# Reshaping a minibinder against a transcriptional repressor

Our target was a transcriptional repressor from Betaproteobacteria.

Target sequence: MIRGVGARLTGPRLRVLSELLRADQALTHLDLQRRVEDGAEAIDRVTLYRVLDWLADNGLAHRVAGPDRVFRFSARSTETPHGHFRCVQCGRMYCLGASADLARSVLATLPDGFTEQRVEVTVSGLCADCAPAH

Starting binder: NSSSKTYDIDIGEIVKVKSKDGSKAFLVIFATPDDKNPYSAEAYIYDVNKNEWKVFTLKADSGKPIEYKSGDVTLKLFVFKDPSGKLKLRLEQV

In silico complex, binder last:
Amino acid sequence: MIRGVGARLTGPRLRVLSELLRADQALTHLDLQRRVEDGAEAIDRVTLYRVLDWLADNGLAHRVAGPDRVFRFSARSTETPHGHFRCVQCGRMYCLGASADLARSVLATLPDGFTEQRVEVTVSGLCADCAPAH
Amino acid sequence: NSSSKTYDIDIGEIVKVKSKDGSKAFLVIFATPDDKNPYSAEAYIYDVNKNEWKVFTLKADSGKPIEYKSGDVTLKLFVFKDPSGKLKLRLEQV
């Protein structure tokens, strides 16, 4: 369960969140900067950093460190558990589809008396662009 | 299968809603502007196709749902208090 959002979503907060919602992969600050530099409400780099921190701190974005130690962000959803695939070569983070079977398997390993709030799964390996051809 | 879907949403939760044919998507966020102010609640609706946000202010004692329409999608929003006095948002996709 995500704790409540304690402050009004401002125009920059909504703009950045909309870019995360439209992305099919987790985005770096640089990726987001390119996405928000165009259009009517261009957002400068300092504001972008502050907005991303706020979104992550308030549970609207998921922040992950890549193998290059650069943070990546994706929009967070409470509808289903989500997974990520991290390519150890190119550093891209992909959103995997929900897997009820995987989440069920993980939850079955909880000790007696433990209760979960969420399940997060990350798979590390080589993406299709980085994997050898077969 | 009913003609509608219903969600009960806590403050801080996010729900994604799609049109029946999947061509339109909406994001609904139930939030407060101040976590110390339990009588002030807002619903943010993002229309992915239009890249637009709408904000609705909601009170539990109003009794009347707020209706949002976009194309063939209708969302009804209603705020109520659970027995402990906490605000919840009922979202119905018609």

All structures and effects here came from computation, and none was measured in an experiment.

## Mutant 1

We began with G12→S + E42→D in the binder, and the predicted effect was positive. The starting design could not be placed on the target with confidence, whereas this mutant could. Neither new strand residue touched the target consistently, so the contacts left the gain unexplained. This became the parent, the best design so far and the base for further replacements.

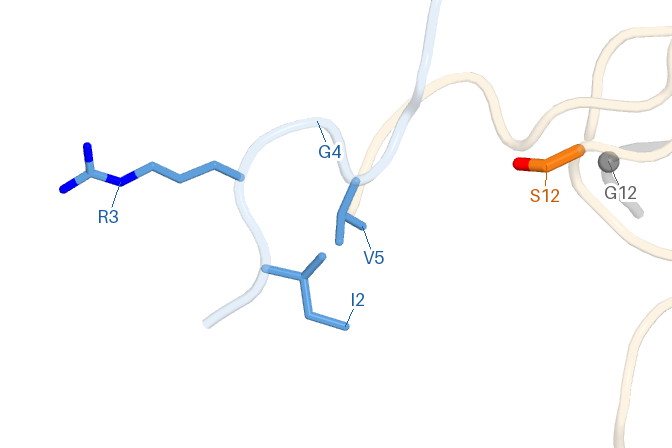
G12→S, with the old residue in gray, the new one in orange and target residues I2, R3, G4 and V5 in blue. Here and below, any dashes link polar atoms that lie close in one sampled model; the text counts only contacts that most of the models share.

## Mutant 2

L27→K + Y44→R gave a predicted loss, and the parent stayed. Binder L27 had rested against target L21, while binder Y44 had covered target L9 and L14 and hydrogen-bonded to the L9 backbone. The mutant had no reliable placement. Positive charges probably suited these leucines poorly, though we could not separate the two replacements.

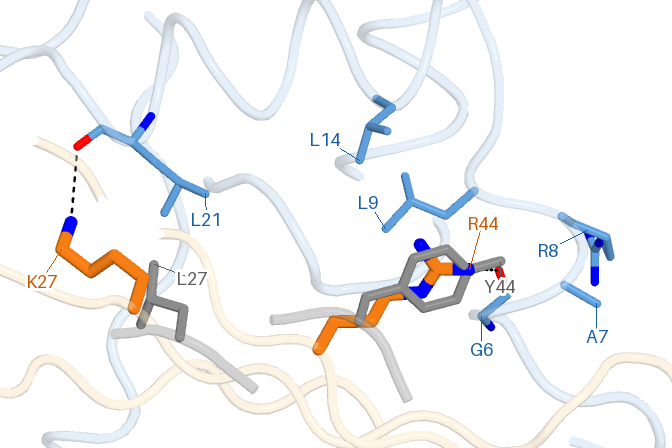
L27→K + Y44→R, with target L9, L14 and L21.

## Mutant 3

D34→W + W53→Y was far inferior by the score and was dropped. Binder D34 had only grazed target G6, but W53, on the binder's fifth strand, had lain against target helix residues L14, L17, S18 and L21 and hydrogen-bonded to the L14 backbone. No convincing complex remained. Losing the broad indole ring and its NH seemed the likelier cause.

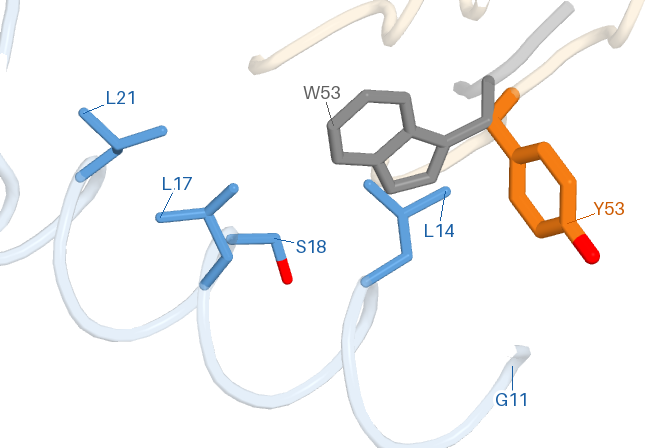
W53→Y beside target L14, L17, S18 and L21.

## Mutant 4

With A31→L + D35→N + Y46→M, predicted binding hardly changed, so the parent stood. Binder L31 reached target L9, and N35 lost a faint contact with target G6. Where binder Y46 had covered target S18 and L21, methionine merely brushed S18.

Elsewhere, binder E13, I14 and N51 picked up target T78, L17 and R22 respectively, while binder W53 lost its hydrogen bond and some packing. Gains and losses may have cancelled.

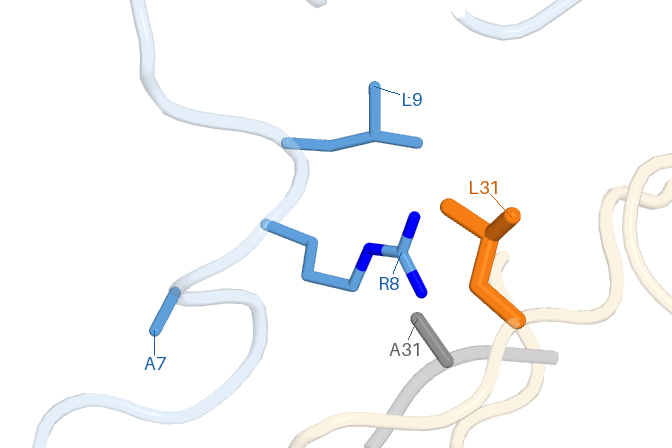
A31→L near target A7, R8 and L9.

## Mutant 5

P33→W + D35→N was neutral by the score and was not kept. In this binder loop, proline had skimmed target G6 and R8, and tryptophan made fuller contact with A7 and R8. Binder N35 again lost touch with target G6. Extra contact here brought no evident net benefit.

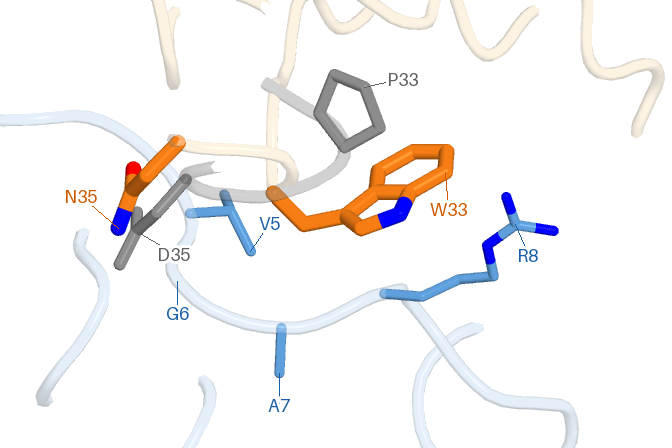
P33→W + D35→N near target V5 through R8, with the old binder laid onto the new pose.

## Mutant 6

The modelled interface improved with A25→P + N37→D, making this the new parent. Neither position, one in the binder's third strand and one in a loop, held a target contact before or after. However, the binder shifted: its V28 took over from L27 against target L21, and its F30 met target L17 and L60. The benefit was presumably indirect.

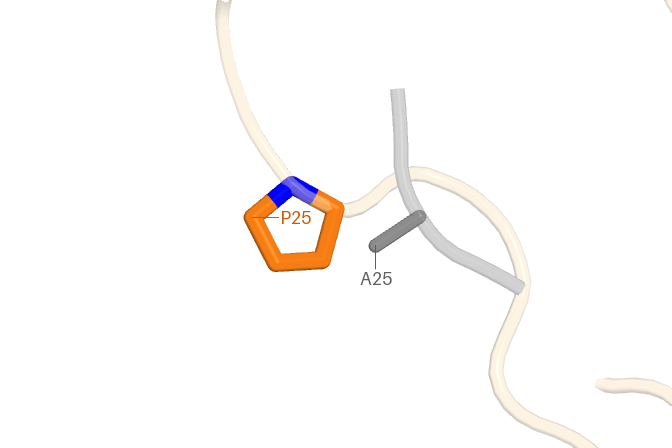
A25→P, with no target residue near enough to draw.

## Mutant 7

D35→E + Y44→F was predicted to diminish binding and was set aside. Binder D35 had formed a salt bridge with target R8; in the shifted complex, glutamate lay against target G4 instead. Binder F44 still covered target L9 and L14 and added G6, but lacked the hydroxyl to bond with the backbone of R8 and L9. Either missing polar interaction could have mattered.

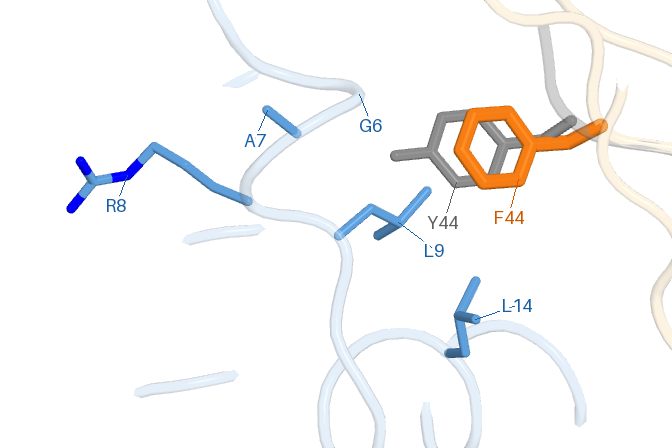
Y44→F among target G6, R8, L9 and L14.

## Mutant 8

For F30→Y + T57→I, the predicted effect was negative, leaving the parent in place. Binder residue 30 kept target L9 and L60 but lost L17, and residue 57 gave up a glancing contact with target V5. The binder moved, bringing its I14 onto target L60. Perhaps the added hydroxyl fitted badly among the leucines, though it was not tested alone.

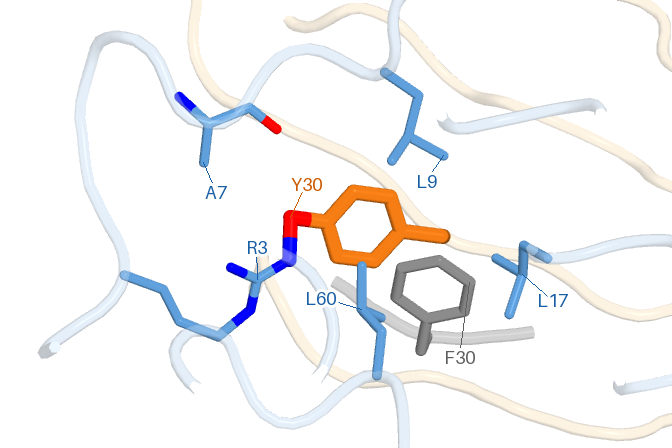
F30→Y with target L9, L17 and L60.

## Mutant 9

K36→D + W53→V produced a large predicted loss and was discarded. Binder loop residue K36 had made no lasting contact, whereas W53 had spanned the target helix from L14 to L21. The mutant could not be positioned reliably. Valine offered neither the indole's reach nor its hydrogen bond donor, so suspicion again fell on position 53.

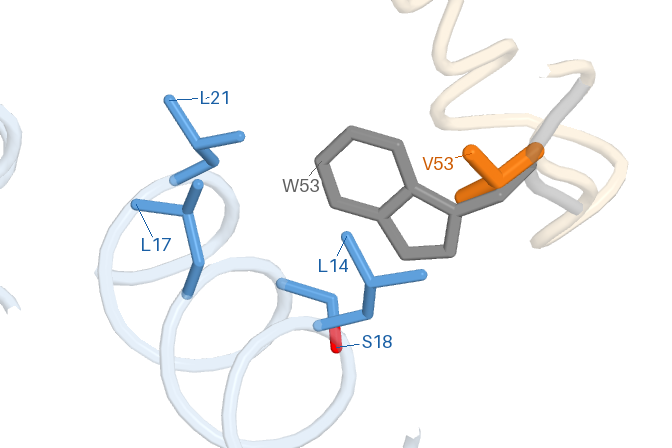
W53→V near target L14, L17, S18 and L21, with the mutant laid onto the parent's pose.

## Mutant 10

L27→Y + I29→V was predicted to boost binding, and both replacements were carried forward. Neither third-strand position had steadily engaged the target in the parent. Now binder Y27 leaned on target L21, and V29 lightly touched target L9, L17 and L60.

As the binder resettled, its S12 hydrogen-bonded to the backbone of target N58, and its I14 met target L60 and made a backbone hydrogen bond to target T78. Binder V28 released target L21, and F30 released target L17 and L60. The gain may have reflected this whole rearrangement.

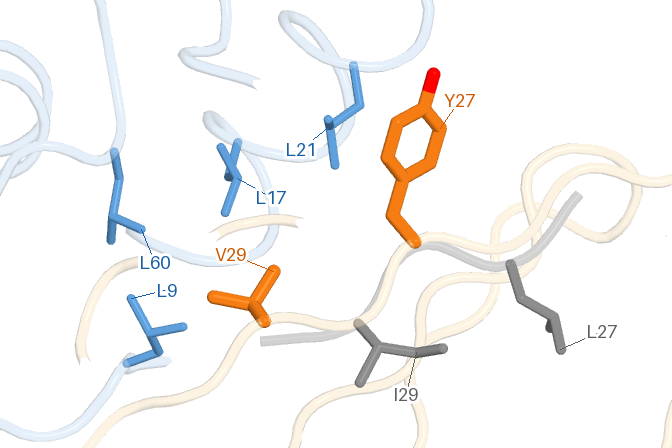
L27→Y + I29→V near target L9, L17, L21 and L60, with the old binder laid onto the new pose.

## Mutant 11

F30→L + A31→M + Y46→F was superior by the score and became the parent. Binder A31 had scarcely reached target L9; the longer, flexible methionine settled against A7, L9 and L60. Binder residue 30 remained disengaged, and F46 preserved tyrosine's contacts with target S18, L21 and R22.

Binder T32 gained a backbone-to-backbone hydrogen bond with target A7, while I14 lost a hydrogen bond to target T78. Better hydrophobic filling by methionine was a plausible explanation, but no mutant isolated it.

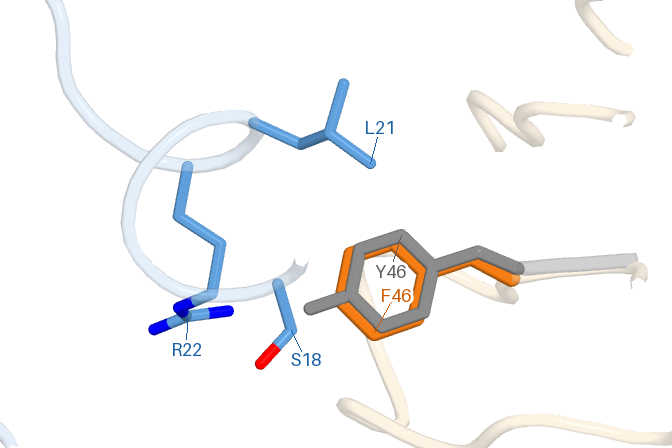
Y46→F beside target S18, L21 and R22.

## Mutant 12

I11→V + S12→Y + D34→N scored about level with the parent, which was retained. Binder residue 12 traded its hydrogen bond to the backbone of target N58 for one to target G4, and its new ring contacted target R3, A7 and N58. Binder residue 11 stayed uninvolved, and residue 34 stopped grazing target G6. The trade appeared roughly even.

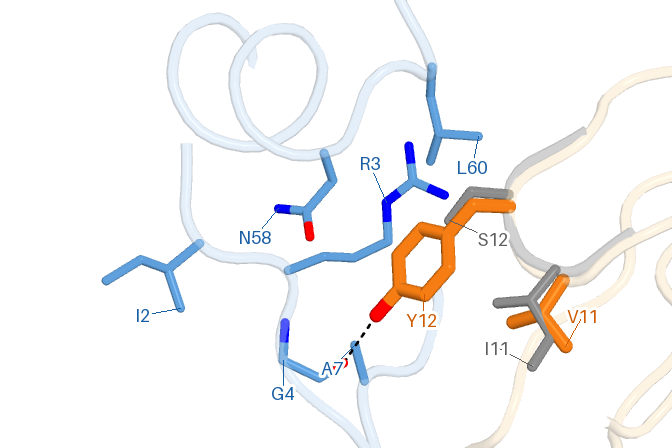
I11→V + S12→Y with target R3, G4, A7 and N58.

## Mutant 13

The modelled interface deteriorated sharply with E13→I + Y44→K + V48→E, and none was kept. Binder K44 still lay along target L9 and L14, but without tyrosine's bond to the L9 backbone. Binder residue 13 lost a light touch on target T78, while E48 pressed closer to target R22.

The binder shifted, its Y27 bonding to the backbone of target L21 as its T32 lost the bond to target A7. A looser hold on the target loop probably contributed.

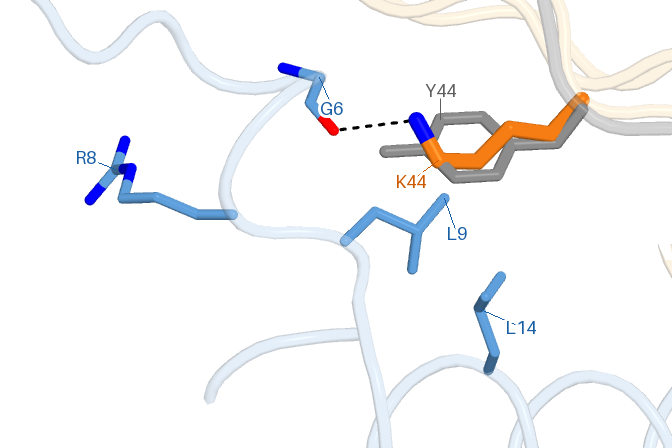
Y44→K near target G6, R8, L9 and L14.

## Mutant 14

S2→N + P33→D made essentially no predicted difference and was not adopted. Binder position 2 had no stable contact in either form. Binder P33 had brushed target G6, A7 and R8, and aspartate brushed only G6, so apparently little had been at stake.

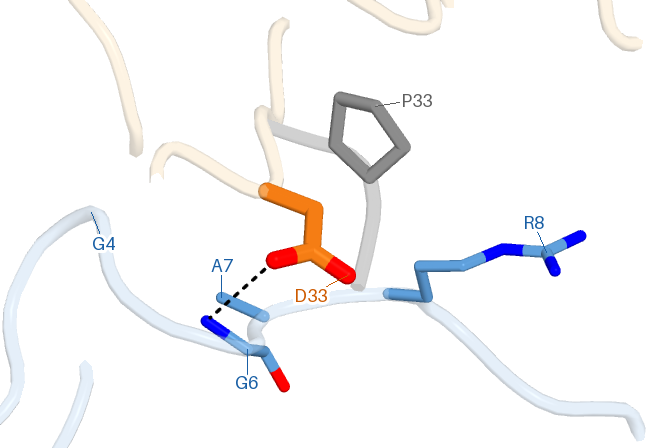
P33→D beside target G4, G6, A7 and R8.

## Mutant 15

After D34→E + S62→A + K88→R, predicted binding was much the same, and we kept the parent. Binder residue 34 swapped a marginal contact with target G6 for one with R8, while binder positions 62 and 88 remained off the interface. The backbone bond between binder T32 and target A7 disappeared, suggesting that it was dispensable.

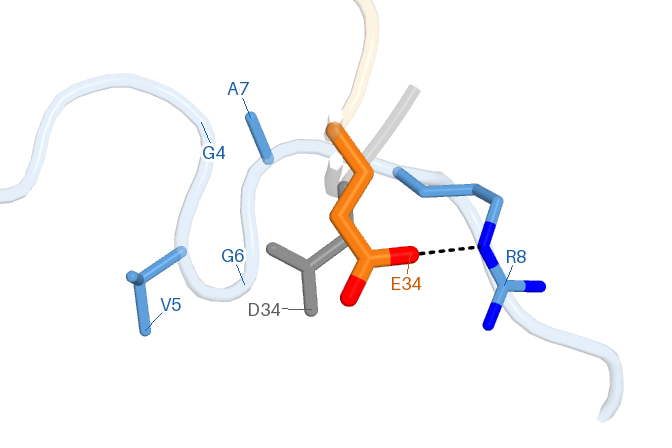
D34→E alongside target G4 through R8.

## Mutant 16

The predicted effect of T32→M + P33→D was neutral, so neither was retained. Binder residue 32 kept its bond to target A7, understandably for an interaction between backbones. Binder D33 only skimmed target G6 and A7, and binder I14 slipped off target S77 without an evident net cost.

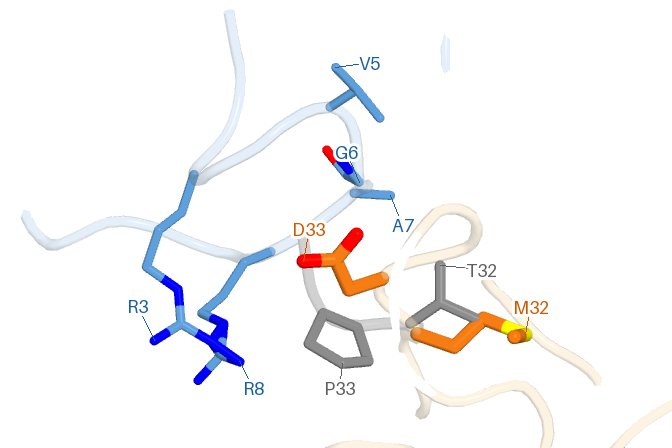
T32→M + P33→D near target G6, A7 and R8.

## Mutant 17

Y44→L + W53→F was predicted to diminish binding greatly, and the parent remained. Binder L44 held target L9 but lost L14, while F53 still touched the same target helix residues as tryptophan. Neither side chain could donate a hydrogen bond, and the bonds to the backbone of target L9 and L14 vanished.

In the shifted complex, binder I14 moved from target S77 to A75, T32 bonded to target R8 instead of A7, and Y27 bonded to target L21. Hydrophobic contact alone seemed insufficient at one or both replaced positions.

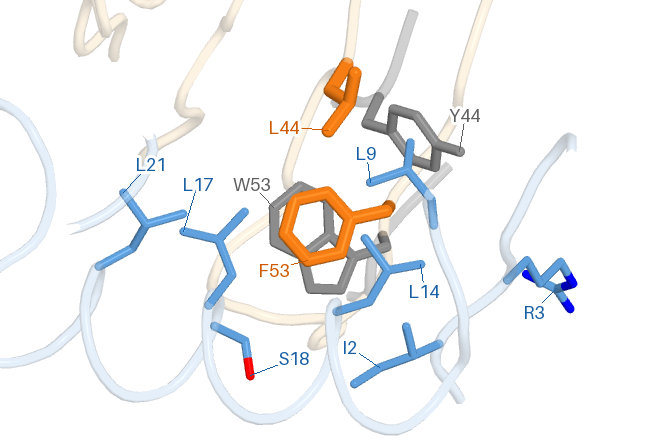
Y44→L + W53→F with target L9, L14, L17, S18 and L21.

## Mutant 18

K18→R + P33→D brought neither a predicted gain nor a loss and was not carried forward. Binder position 18 stayed out of contact. This time binder D33 went beyond proline's light touches, resting on target G6 and forming a salt bridge with R8. That bridge had been absent in mutants 14 and 16, so it was probably a fragile one.

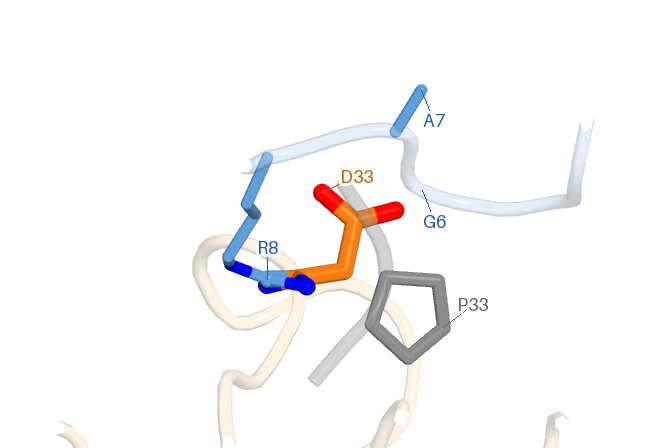
P33→D next to target G6, A7 and R8.

## The resulting design

Mutant 11 was the best overall, far superior to the start by the score and with a confidently predicted interface. It carried G12→S + A25→P + L27→Y + I29→V + F30→L + A31→M + N37→D + E42→D + Y46→F.

Final binder: NSSSKTYDIDISEIVKVKSKDGSKPFYVVLMTPDDKDPYSADAYIFDVNKNEWKVFTLKADSGKPIEYKSGDVTLKLFVFKDPSGKLKLRLEQV

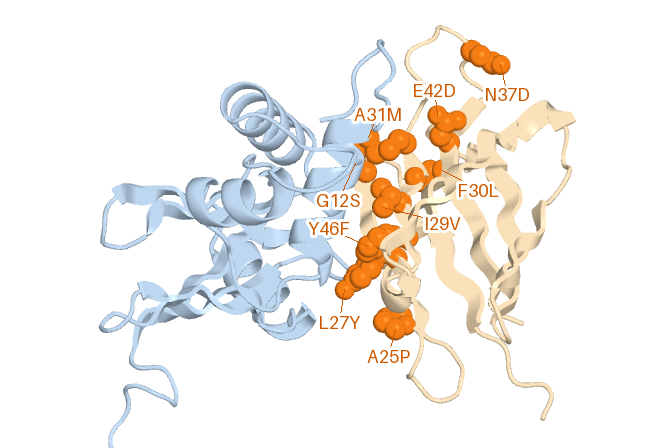
The whole final complex, with the target pale blue, the binder pale orange and side chains that differ from the start as orange spheres.

## What this target wanted

So what did the predictions favor? Above all, they favored binder strands covering the target's leucines with aromatic side chains that also hydrogen-bonded to its backbone: Y44 at target L9 and L14, and W53 along target L14, L17, S18 and L21. Every mutant that altered either fared worse, although each carried other replacements too.

Around that pair, the favored binder placed a long hydrophobic M31 against target A7, L9 and L60, aromatic Y27 and F46 against target L21, and an aliphatic I14 against target L60 and S77, with a backbone-to-backbone bond to T78. Polar binder residues completed the modelled interface: S12 bonded to the backbone of target N58, D42 formed a salt bridge with target R8, and N51 rested on target R22.

Mutants that added contacts from binder position 33 earned no predicted gain. The predictions argued against putting charges on the target's leucine patch, and against giving up either the rings or the hydrogen bond donors at binder positions 44 and 53.